# Fitting a nanobody to a RelE toxin

A surface that mixes greasy side chains, charges and exposed backbone poses a chemical problem: a binder must cover the nonpolar parts without stranding the polar ones. The target here is the addiction module toxin RelE from the Microgenomates group, possibly a single domain of it, and the binder is a nanobody.

Target sequence: MFKYEFTSKSLKQLRKLDRNIQFKIINKLDEICSHEKLSANANIEHLTNFKIGEYRTRIGNYRIIFDLENDTLVILKVGHRKDVYK

Starting nanobody: DVQLVESGGGLVQAGGSLGLSCAASGTSGRTYLMGWYRQAPGKQREMVATSLDGGDTNYADSAKGRFTISRDNAKNTVYLQMNSLKPEDTAVYYCNYLEERGGVSLKNYWGQGTQVTVSS

Structure prediction before any mutation:
């Protein structure tokens, strides 16, 4: 089982999204964190460009970028694919 | 340290009703989201109903029309009214709480769960 937390930056990003997207992001994170291993999630990518973050997952046109620290997903960025990589 | 205490679980016959509650204590920030998830044996934990601090709610398709989430902000308590219960609703129900601390972080907390068993 994993936990997650948002940073100040990613929390501001989350708050700016439409409410239905906020629900989808939270539900996706809770789903990911319910598995024993991240590899059990087909939609998680390990990024080779560490400048962005360690991992990415997606919900339609939206992206969640996170690092894994012990059993905690530290959410670095959330947003539309057009914006999140900036 | 945030502590979550669920109550209201138990055994009920199909077609019956149960009300769950979850009180959050030890909070130092504000509530971003509270909600209910459930996990049946051998299955993944799934969302049942969640509520944002502004009052917006979200329900799983399996819960729509039968379950109602509500909140008492003065008591830091979230409720789940479950009507027309079915055997497939049998699960451990977990309280979920997301605390926003001073606009600088959002951290999730989980309760220990309360068993709901629906007999046919």
């Amino acid at each position: 089982m994993f936990k997650y937390e948002f940073t100040s930056k990613s929390l501001k990003q989350l708050r700016k999204l439409d409410r239905n997207i906020q629900f989808k992001i939270i539900n996706k994170l809770d789903e990911i964190c319910s598995h024993e291993k991240l590899s059990a999630n087909a939609n998680i990518e390990h990024l080779t460009n560490f400048k962005i973050g360690e991992y990415r997952t997606r919900i339609g046109n939206y992206r969640i970028i996170f690092d894994l620290e012990n059993d905690t997903l530290v959410i670095l960025k959330v947003g539309h694919r057009k914006d999140v990589y900036k | 340290d945030v502590q979550l205490v669920e109550s209201g679980g138990g055994l009920v016959q199909a077609g019956g009703s149960l009300g769950l509650s979850c009180a959050a204590s030890g909070t130092s920030g504000r509530t971003y989201l509270m909600g209910w998830y459930r996990q049946a044996p051998g299955k993944q934990r799934e969302m049942v109903a969640t509520s944002l601090d502004g009052g917006d709610t979200n329900y799983a398709d399996s819960a729509k029309g039968r379950f109602t989430i509500s909140r008492d902000n003065a008591k830091n308590t979230v409720y789940l009214q479950m009507n027309s219960l079915k055997p497939e609703d049998t699960a451990v129900y977990y309280c979920n709480y997301l605390e926003e601390r001073g606009g600088v972080s959002l951290k999730n907390y989980w309760g220990q769960g309360t068993q709901v068993t629906v007999s046919s």

Numbering runs sequentially along each chain and follows no antibody scheme. All structures and effects come from calculation, not from experiment. Each mutant is compared with the reference, the best design so far.

## The helical face and the strand beside it

The first mutant combines Tyr32→Ser, Asp53→Glu and Asp56→Trp. Tyr32, in CDR1, lies against the target's Leu14, Arg15 and Ile26 and hydrogen-bonds to its Gln22. In CDR2, Asp53 pairs with target Arg15, while Asp56 pairs with Arg19 and touches Phe23. The predicted loss is large. No reliable pose emerges, perhaps because serine cannot fill the ring's space and tryptophan cannot replace a salt bridge.

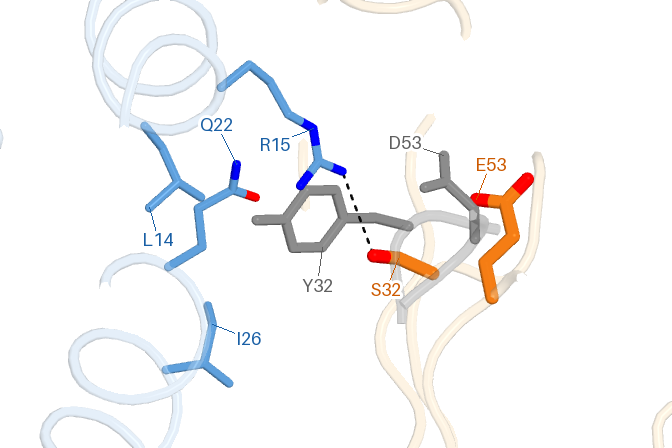
Tyr32→Ser and Asp53→Glu with target Leu14, Arg15, Gln22 and Ile26, showing old side chains in gray, new ones in orange and the target in blue. Only one of the repeated predictions is pictured each time, with dashes for its possible hydrogen bonds; the description keeps to bonds found in a majority of the models.

Next come Leu52→Pro, Ser105→Thr and Leu106→Asp. Leu52 covers target Arg19 and Phe23. In CDR3, Ser105 grazes target Phe6 and Leu11, while Leu106 packs against both and pairs its backbone with Phe6. A large loss is predicted, with no settled placement. Aspartate probably suits this greasy patch poorly, and proline may distort CDR2.

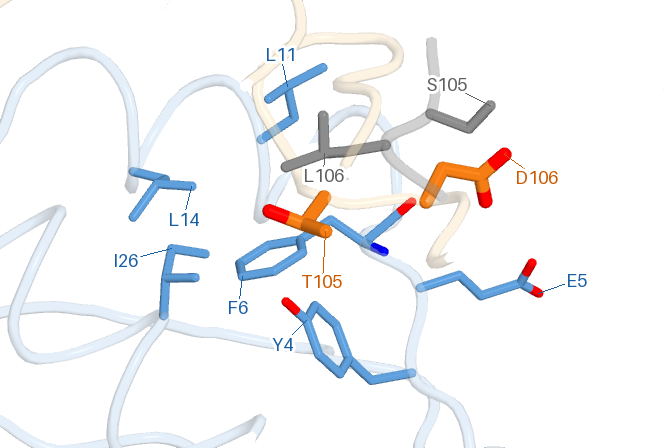
Leu106→Asp and Ser105→Thr laid onto the earlier pose, near target Phe6 and Leu11.

Leu52→Lys and Asp53→Trp alter the residues facing the target's arginines. With them come Val104→Arg and Asn108→Thr, where the old residues hydrogen-bond to the backbone of target Ser8 and Tyr4, respectively. This too is a large predicted loss, and the pose is uncertain. Removing an acid and adding positive charge plausibly works against an arginine-bearing surface.

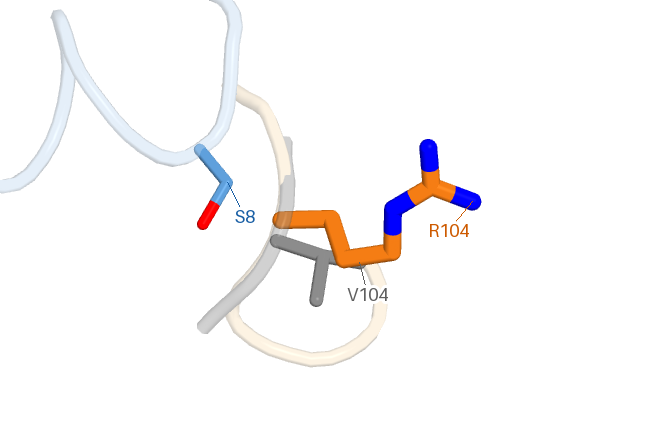
Val104→Arg beside target Ser8.

Tyr32→Thr, Asp56→Tyr and Asn58→Ser replace the ring against target Leu14 and Ile26, the partner of Arg19, and a neighbor of Phe23. Predicted binding suffers a large loss. Ser58 still meets Phe23, but Thr32 and Tyr56 only brush the arginines, and Asp53 loses its salt bridge. Fresh framework contacts with target Met1 suggest that the nanobody has shifted.

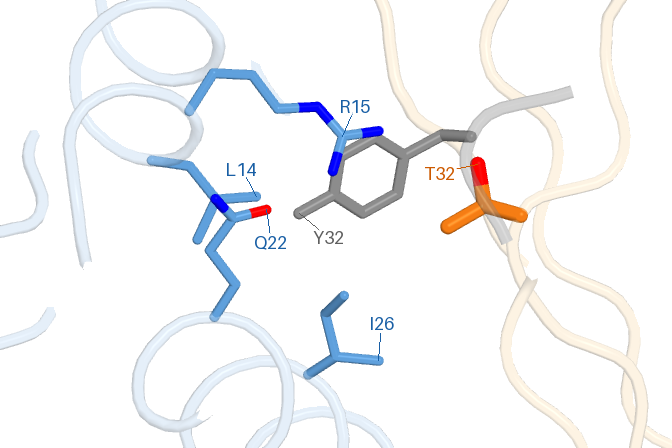
Tyr32→Thr with target Leu14, Arg15, Gln22 and Ile26.

Leu33→Asn, Ser51→Asp and Asp56→Asn all border target Phe23: Leu33 packs against it, Ser51 skims it, and Asp56 touches it while pairing with Arg19. The outcome is a large predicted loss. Asn33 and Asn56 scarcely reach the target, Asp51 finds no partner, and Asp53 leaves Arg15. Polar replacements may loosen the cover over the phenyl ring.

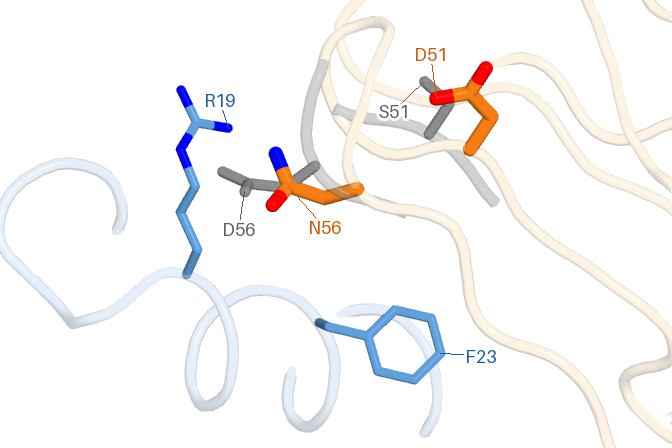
Asp56→Asn and Ser51→Asp near target Arg19 and Phe23.

Tyr32→Phe removes the hydroxyl from the residue bonded to target Gln22. It accompanies Gly54→Phe, at a position without steady contact, Asn58→Arg by target Phe23, and Asn108→Met by Tyr4. A clear loss is predicted. Arg58 gains a hydrogen bond to target Asn20 and Met108 holds Tyr4, but Phe32 keeps only Leu14 and Arg15. The missing contacts with Gln22 and Ile26 may contribute.

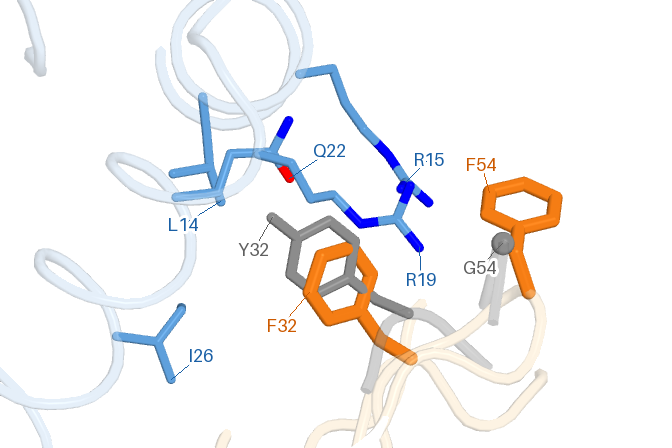
Tyr32→Phe and Gly54→Phe with target Leu14, Arg15, Arg19, Gln22 and Ile26.

Tyr32→Leu exchanges that same ring for a branched chain, while Ser105→Asp adds charge where serine grazes target Phe6 and Leu11. The pair gives a large predicted loss and no trustworthy pose. Leucine lacks tyrosine's flat face and hydroxyl, though repulsion between Asp105 and target Glu5 could also matter.

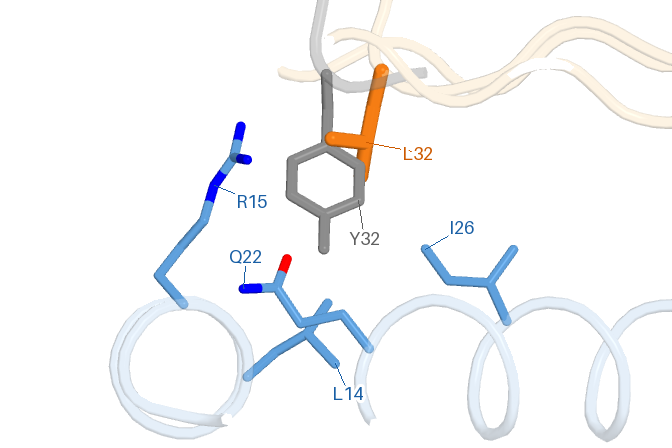
Tyr32→Leu with target Leu14, Arg15, Gln22 and Ile26.

## Around the arginines and CDR3

Arg30→Glu reverses a positive charge near target Arg15, Ser51→Gly trims a marginal neighbor of Phe23, and Asp56→Glu lengthens the partner of Arg19. Predicted binding is essentially unchanged, so the reference stays. Glu56 reproduces aspartate's contacts, and Glu30 makes no steady ones. Relieving the apparent repulsion brings no evident net benefit.

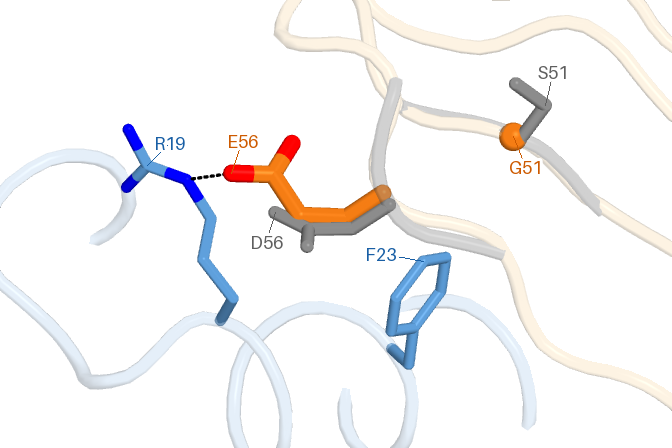
Asp56→Glu and Ser51→Gly near target Arg19 and Phe23.

The next mutant carries Asp56→Ser, Thr57→Ile, Asn96→His and Glu100→Asp. Asp56 pairs with target Arg19, Thr57 and Asn96 skim Phe23 and Asp30 respectively, and Glu100 touches Leu11 and pairs with Arg15. A clear gain is predicted, and all four changes enter the reference. His96 hydrogen-bonds to target Asp30, and Asp100 keeps the Arg15 salt bridge. Framework Tyr37 now bonds to target Asn27, and Gly103 to Ser8. These additions may outweigh the salt bridge surrendered at position 56, although no single change can claim the credit.

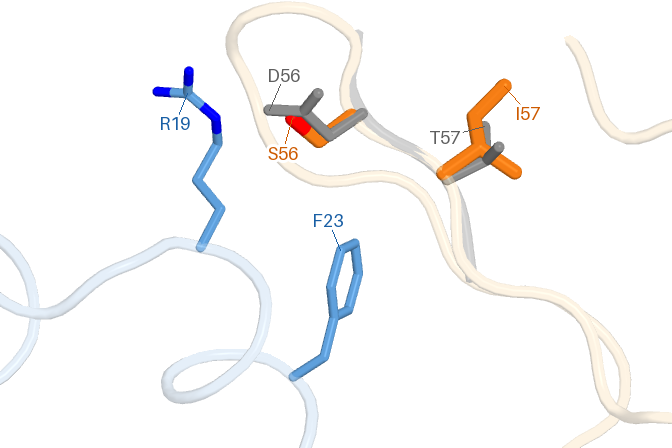
Asp56→Ser and Thr57→Ile near target Arg19 and Phe23.

Tyr32→Lys, Asp100→Glu and Ser105→Lys replace the ring against target Leu14, the acid at Arg15, and a serine now hydrogen-bonded to Glu5. The calculation returns a large loss, without a dependable pose. Glu100 was tolerated in the starting design, so suspicion falls on the lysines, especially one placed near Arg15.

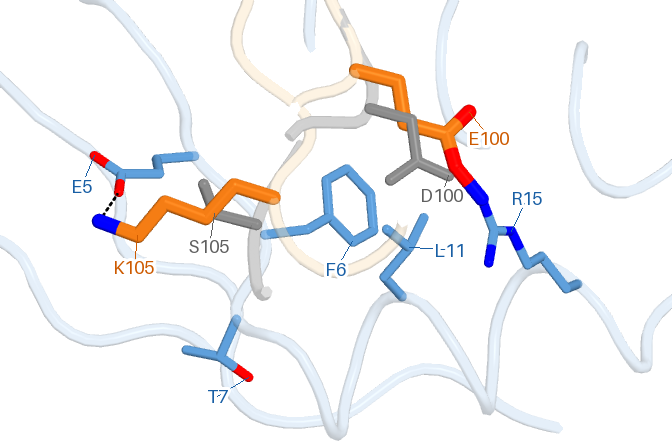
Ser105→Lys and Asp100→Glu with target Glu5, Phe6, Leu11 and Arg15.

Thr50→Ser, Leu98→Tyr and Lys107→Met follow. Thr50 skims target Phe23, Leu98 nestles against Tyr4 and Ile26, and Lys107 lies along Glu5. Again a large loss is predicted, and the placement is unresolved. Tyrosine may fit leucine's space badly, and methionine removes a charge complementary to Glu5.

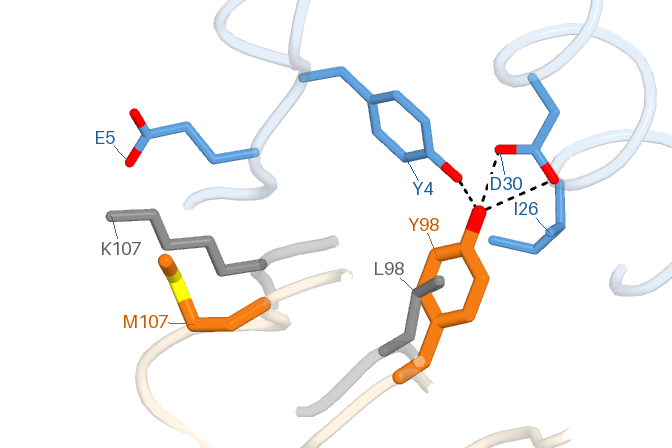
Leu98→Tyr and Lys107→Met with target Tyr4, Glu5, Ile26 and Asp30.

Gly102→Tyr alters a position with no steady target contact, and Val104→Thr one whose backbone bonds to target Ser8. Together they yield a clear predicted gain, and both join the reference. Tyr102 remains out of steady contact and Thr104 keeps the backbone bond, so the contacts do not explain the gain.

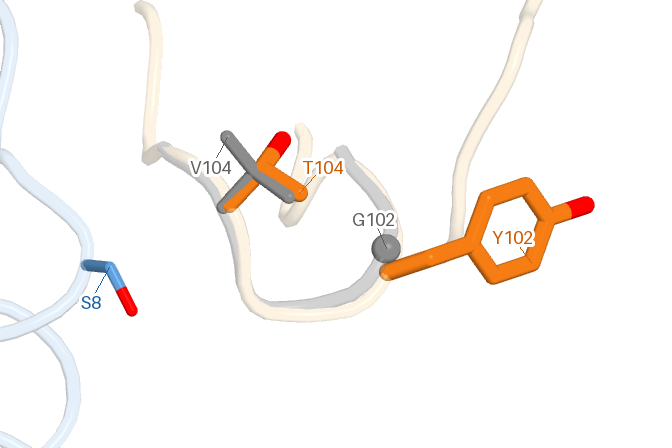
Val104→Thr and Gly102→Tyr near target Ser8.

## The strand edge and Asp30

Asp100→Leu, Gly103→Ala and Asn108→Asp change the partners of target Arg15, Ser8 and Tyr4, respectively. The predicted loss is large. Leu100 touches Leu11 but cannot form a salt bridge, and Ala103 loses the Ser8 bond. Asp108 holds Tyr4 and reaches target Lys3, yet sits close to Asp30. Lost pairing and new repulsion probably both count.

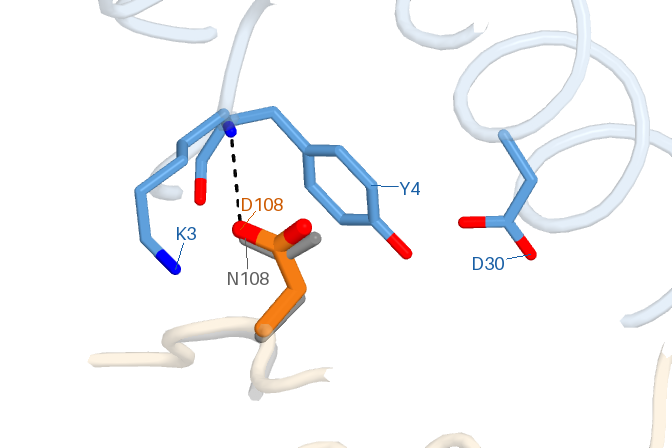
Asn108→Asp with target Lys3, Tyr4 and Asp30.

Leu98→Thr and Asn108→Phe both affect residues against target Tyr4, with Leu98 also touching Ile26. A large predicted loss follows, and no convincing pose. Threonine offers less nonpolar surface, while phenylalanine adds bulk and has no side-chain hydrogen bond to offer the strand.

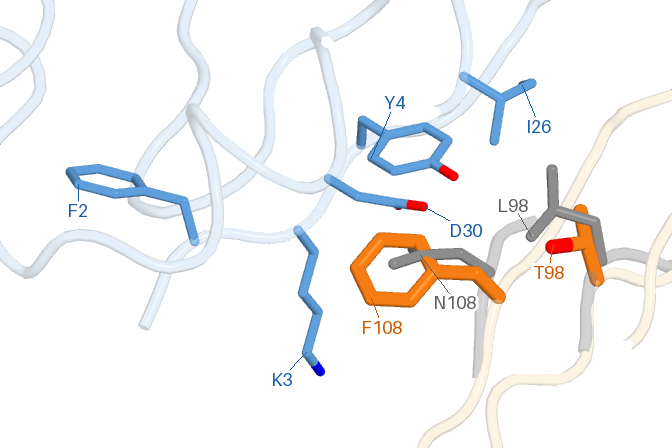
Asn108→Phe and Leu98→Thr with target Tyr4, Ile26 and Asp30.

Asn58→Tyr, Gly103→Leu and Asn108→Arg enlarge the residues that meet target Phe23, Ser8 and Tyr4. The mutant shows a large predicted loss. Tyr58 reaches target Asn20 and Arg108 pairs with Asp30, but the hydrogen bonds from these positions to Ser8 and Tyr4 disappear, and Leu52 and Ser56 leave Arg19. New contacts apparently cannot repay those given up.

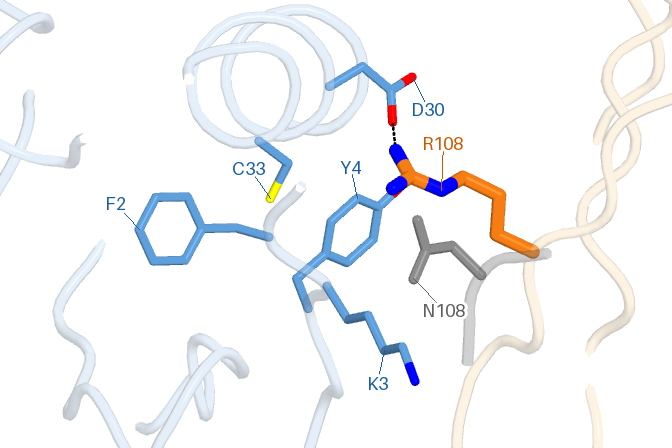
Asn108→Arg with target Lys3, Tyr4 and Asp30.

Ser51→Ala, at a position now out of steady contact, accompanies Asp100→Tyr, Leu106→Arg and Asn108→Val. The old CDR3 residues engage target Arg15, the Phe6 and Leu11 patch, and Tyr4. The result is a large predicted loss with an uncertain pose. Like aspartate earlier, arginine at 106 probably suits the nonpolar patch poorly, and the salt bridge from position 100 is also forfeited.

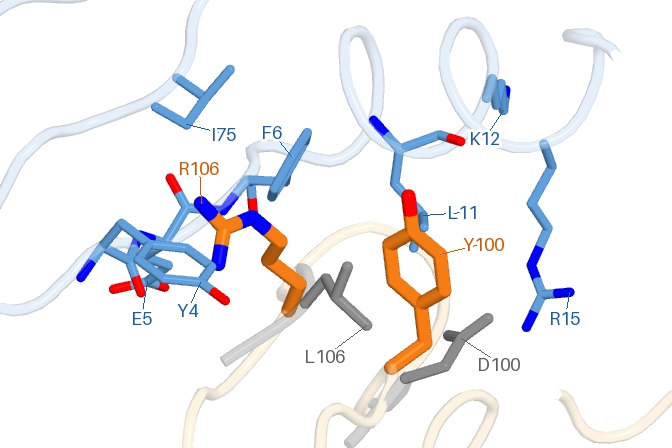
Leu106→Arg and Asp100→Tyr laid onto the earlier pose, near target Phe6, Leu11 and Arg15.

## Gln22, Phe23 and Ile26

Tyr32→Phe returns, with Ser56→Asp, Ile57→Pro and Thr104→Ser. Tyr32 bonds to target Gln22, Ser56 in this reference bonds to Arg19 and touches Phe23, Ile57 skims Phe23, and Thr104 holds Ser8. The calculation gives a clear loss. Ser104 keeps its backbone bond, but Phe32 again loses Gln22 and Ile26. Asp56 makes no steady contact, possibly because the adjacent proline reshapes the loop.

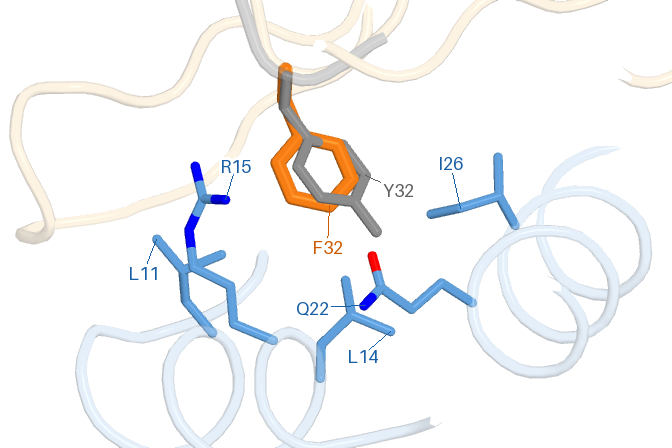
Tyr32→Phe with target Leu14, Arg15, Gln22 and Ile26.

Leu33→Val, Thr50→Gly, Asn58→Thr and Leu98→Ile come next. Both leucines currently touch target Ile26, Leu98 also meets Tyr4, and Thr50 and Asn58 border Phe23. A large loss is predicted. Val33 leaves Ile26, Ile98 leaves Tyr4, and CDR3 loses its bonds to Ser8. Branching closer to the backbone may shorten the reach of these side chains and unsettle the loop.

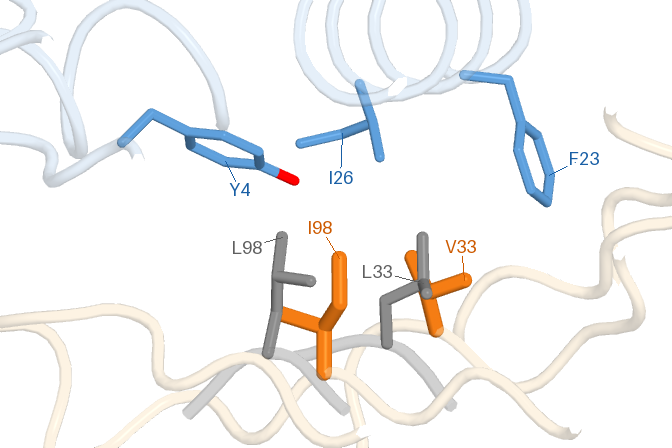
Leu98→Ile and Leu33→Val with target Tyr4, Phe23 and Ile26.

Thr50→Ser, Leu52→Trp and Thr104→Met replace a marginal neighbor of target Phe23, the leucine over Arg19 and Phe23, and the backbone partner of Ser8. This brings a clear predicted gain, and all three changes are kept. Trp52 spans target Arg19, Gln22, Phe23 and Ile26. Asp53 adds a salt bridge to Arg19 and framework Met47 meets Phe23, while Ser56 withdraws. Ser50 and Met104 behave like their predecessors, so the broad indole ring is the likeliest contributor, though it is not tested alone.

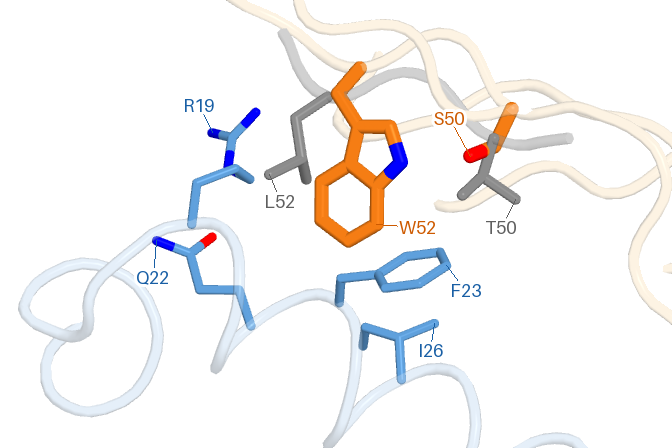
Leu52→Trp and Thr50→Ser with target Arg19, Gln22, Phe23 and Ile26.

## What the target asks of a binder

This last reference is the best design overall, with a confidently modelled interface and a large predicted gain over the start. It carries Thr50→Ser, Leu52→Trp, Asp56→Ser, Thr57→Ile, Asn96→His, Glu100→Asp, Gly102→Tyr and Val104→Met.

Final nanobody: DVQLVESGGGLVQAGGSLGLSCAASGTSGRTYLMGWYRQAPGKQREMVASSWDGGSINYADSAKGRFTISRDNAKNTVYLQMNSLKPEDTAVYYCHYLEDRYGMSLKNYWGQGTQVTVSS

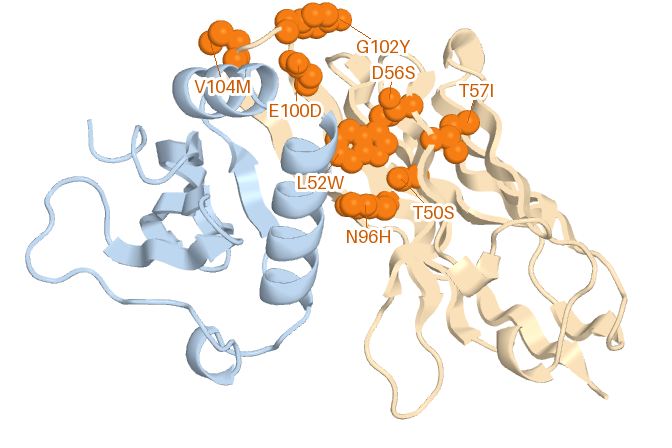
The final complex, with the target pale blue, the nanobody pale orange and side chains that differ from the start as orange spheres.

On the target's helical face, the predictions favor aromatic cover with acids alongside. Binder Tyr32 supplies a ring for Leu14 and Ile26 and a hydrogen bond for Gln22, while Trp52 covers the surface around Phe23. Binder Asp53 and Asp100 answer the arginines, making an acid at 56 dispensable. Binder Tyr37 and His96 offer hydrogen bonds to target Asp30.

Along the target's strand and the adjoining helix, the predictions favor a CDR3 that preserves backbone pairing, with leucines at 98 and 106, glycine at 103 and asparagine at 108. Position 104 bonds through its backbone and accepts several uncharged side chains.

Because changes always come in groups, the warnings are inferences. The predictions argue against replacing Tyr32, reshaping Leu98 or Asn108, enlarging Gly103, putting charge at 106, removing the acids at 53 and 100, or bringing lysine up to the target's arginines.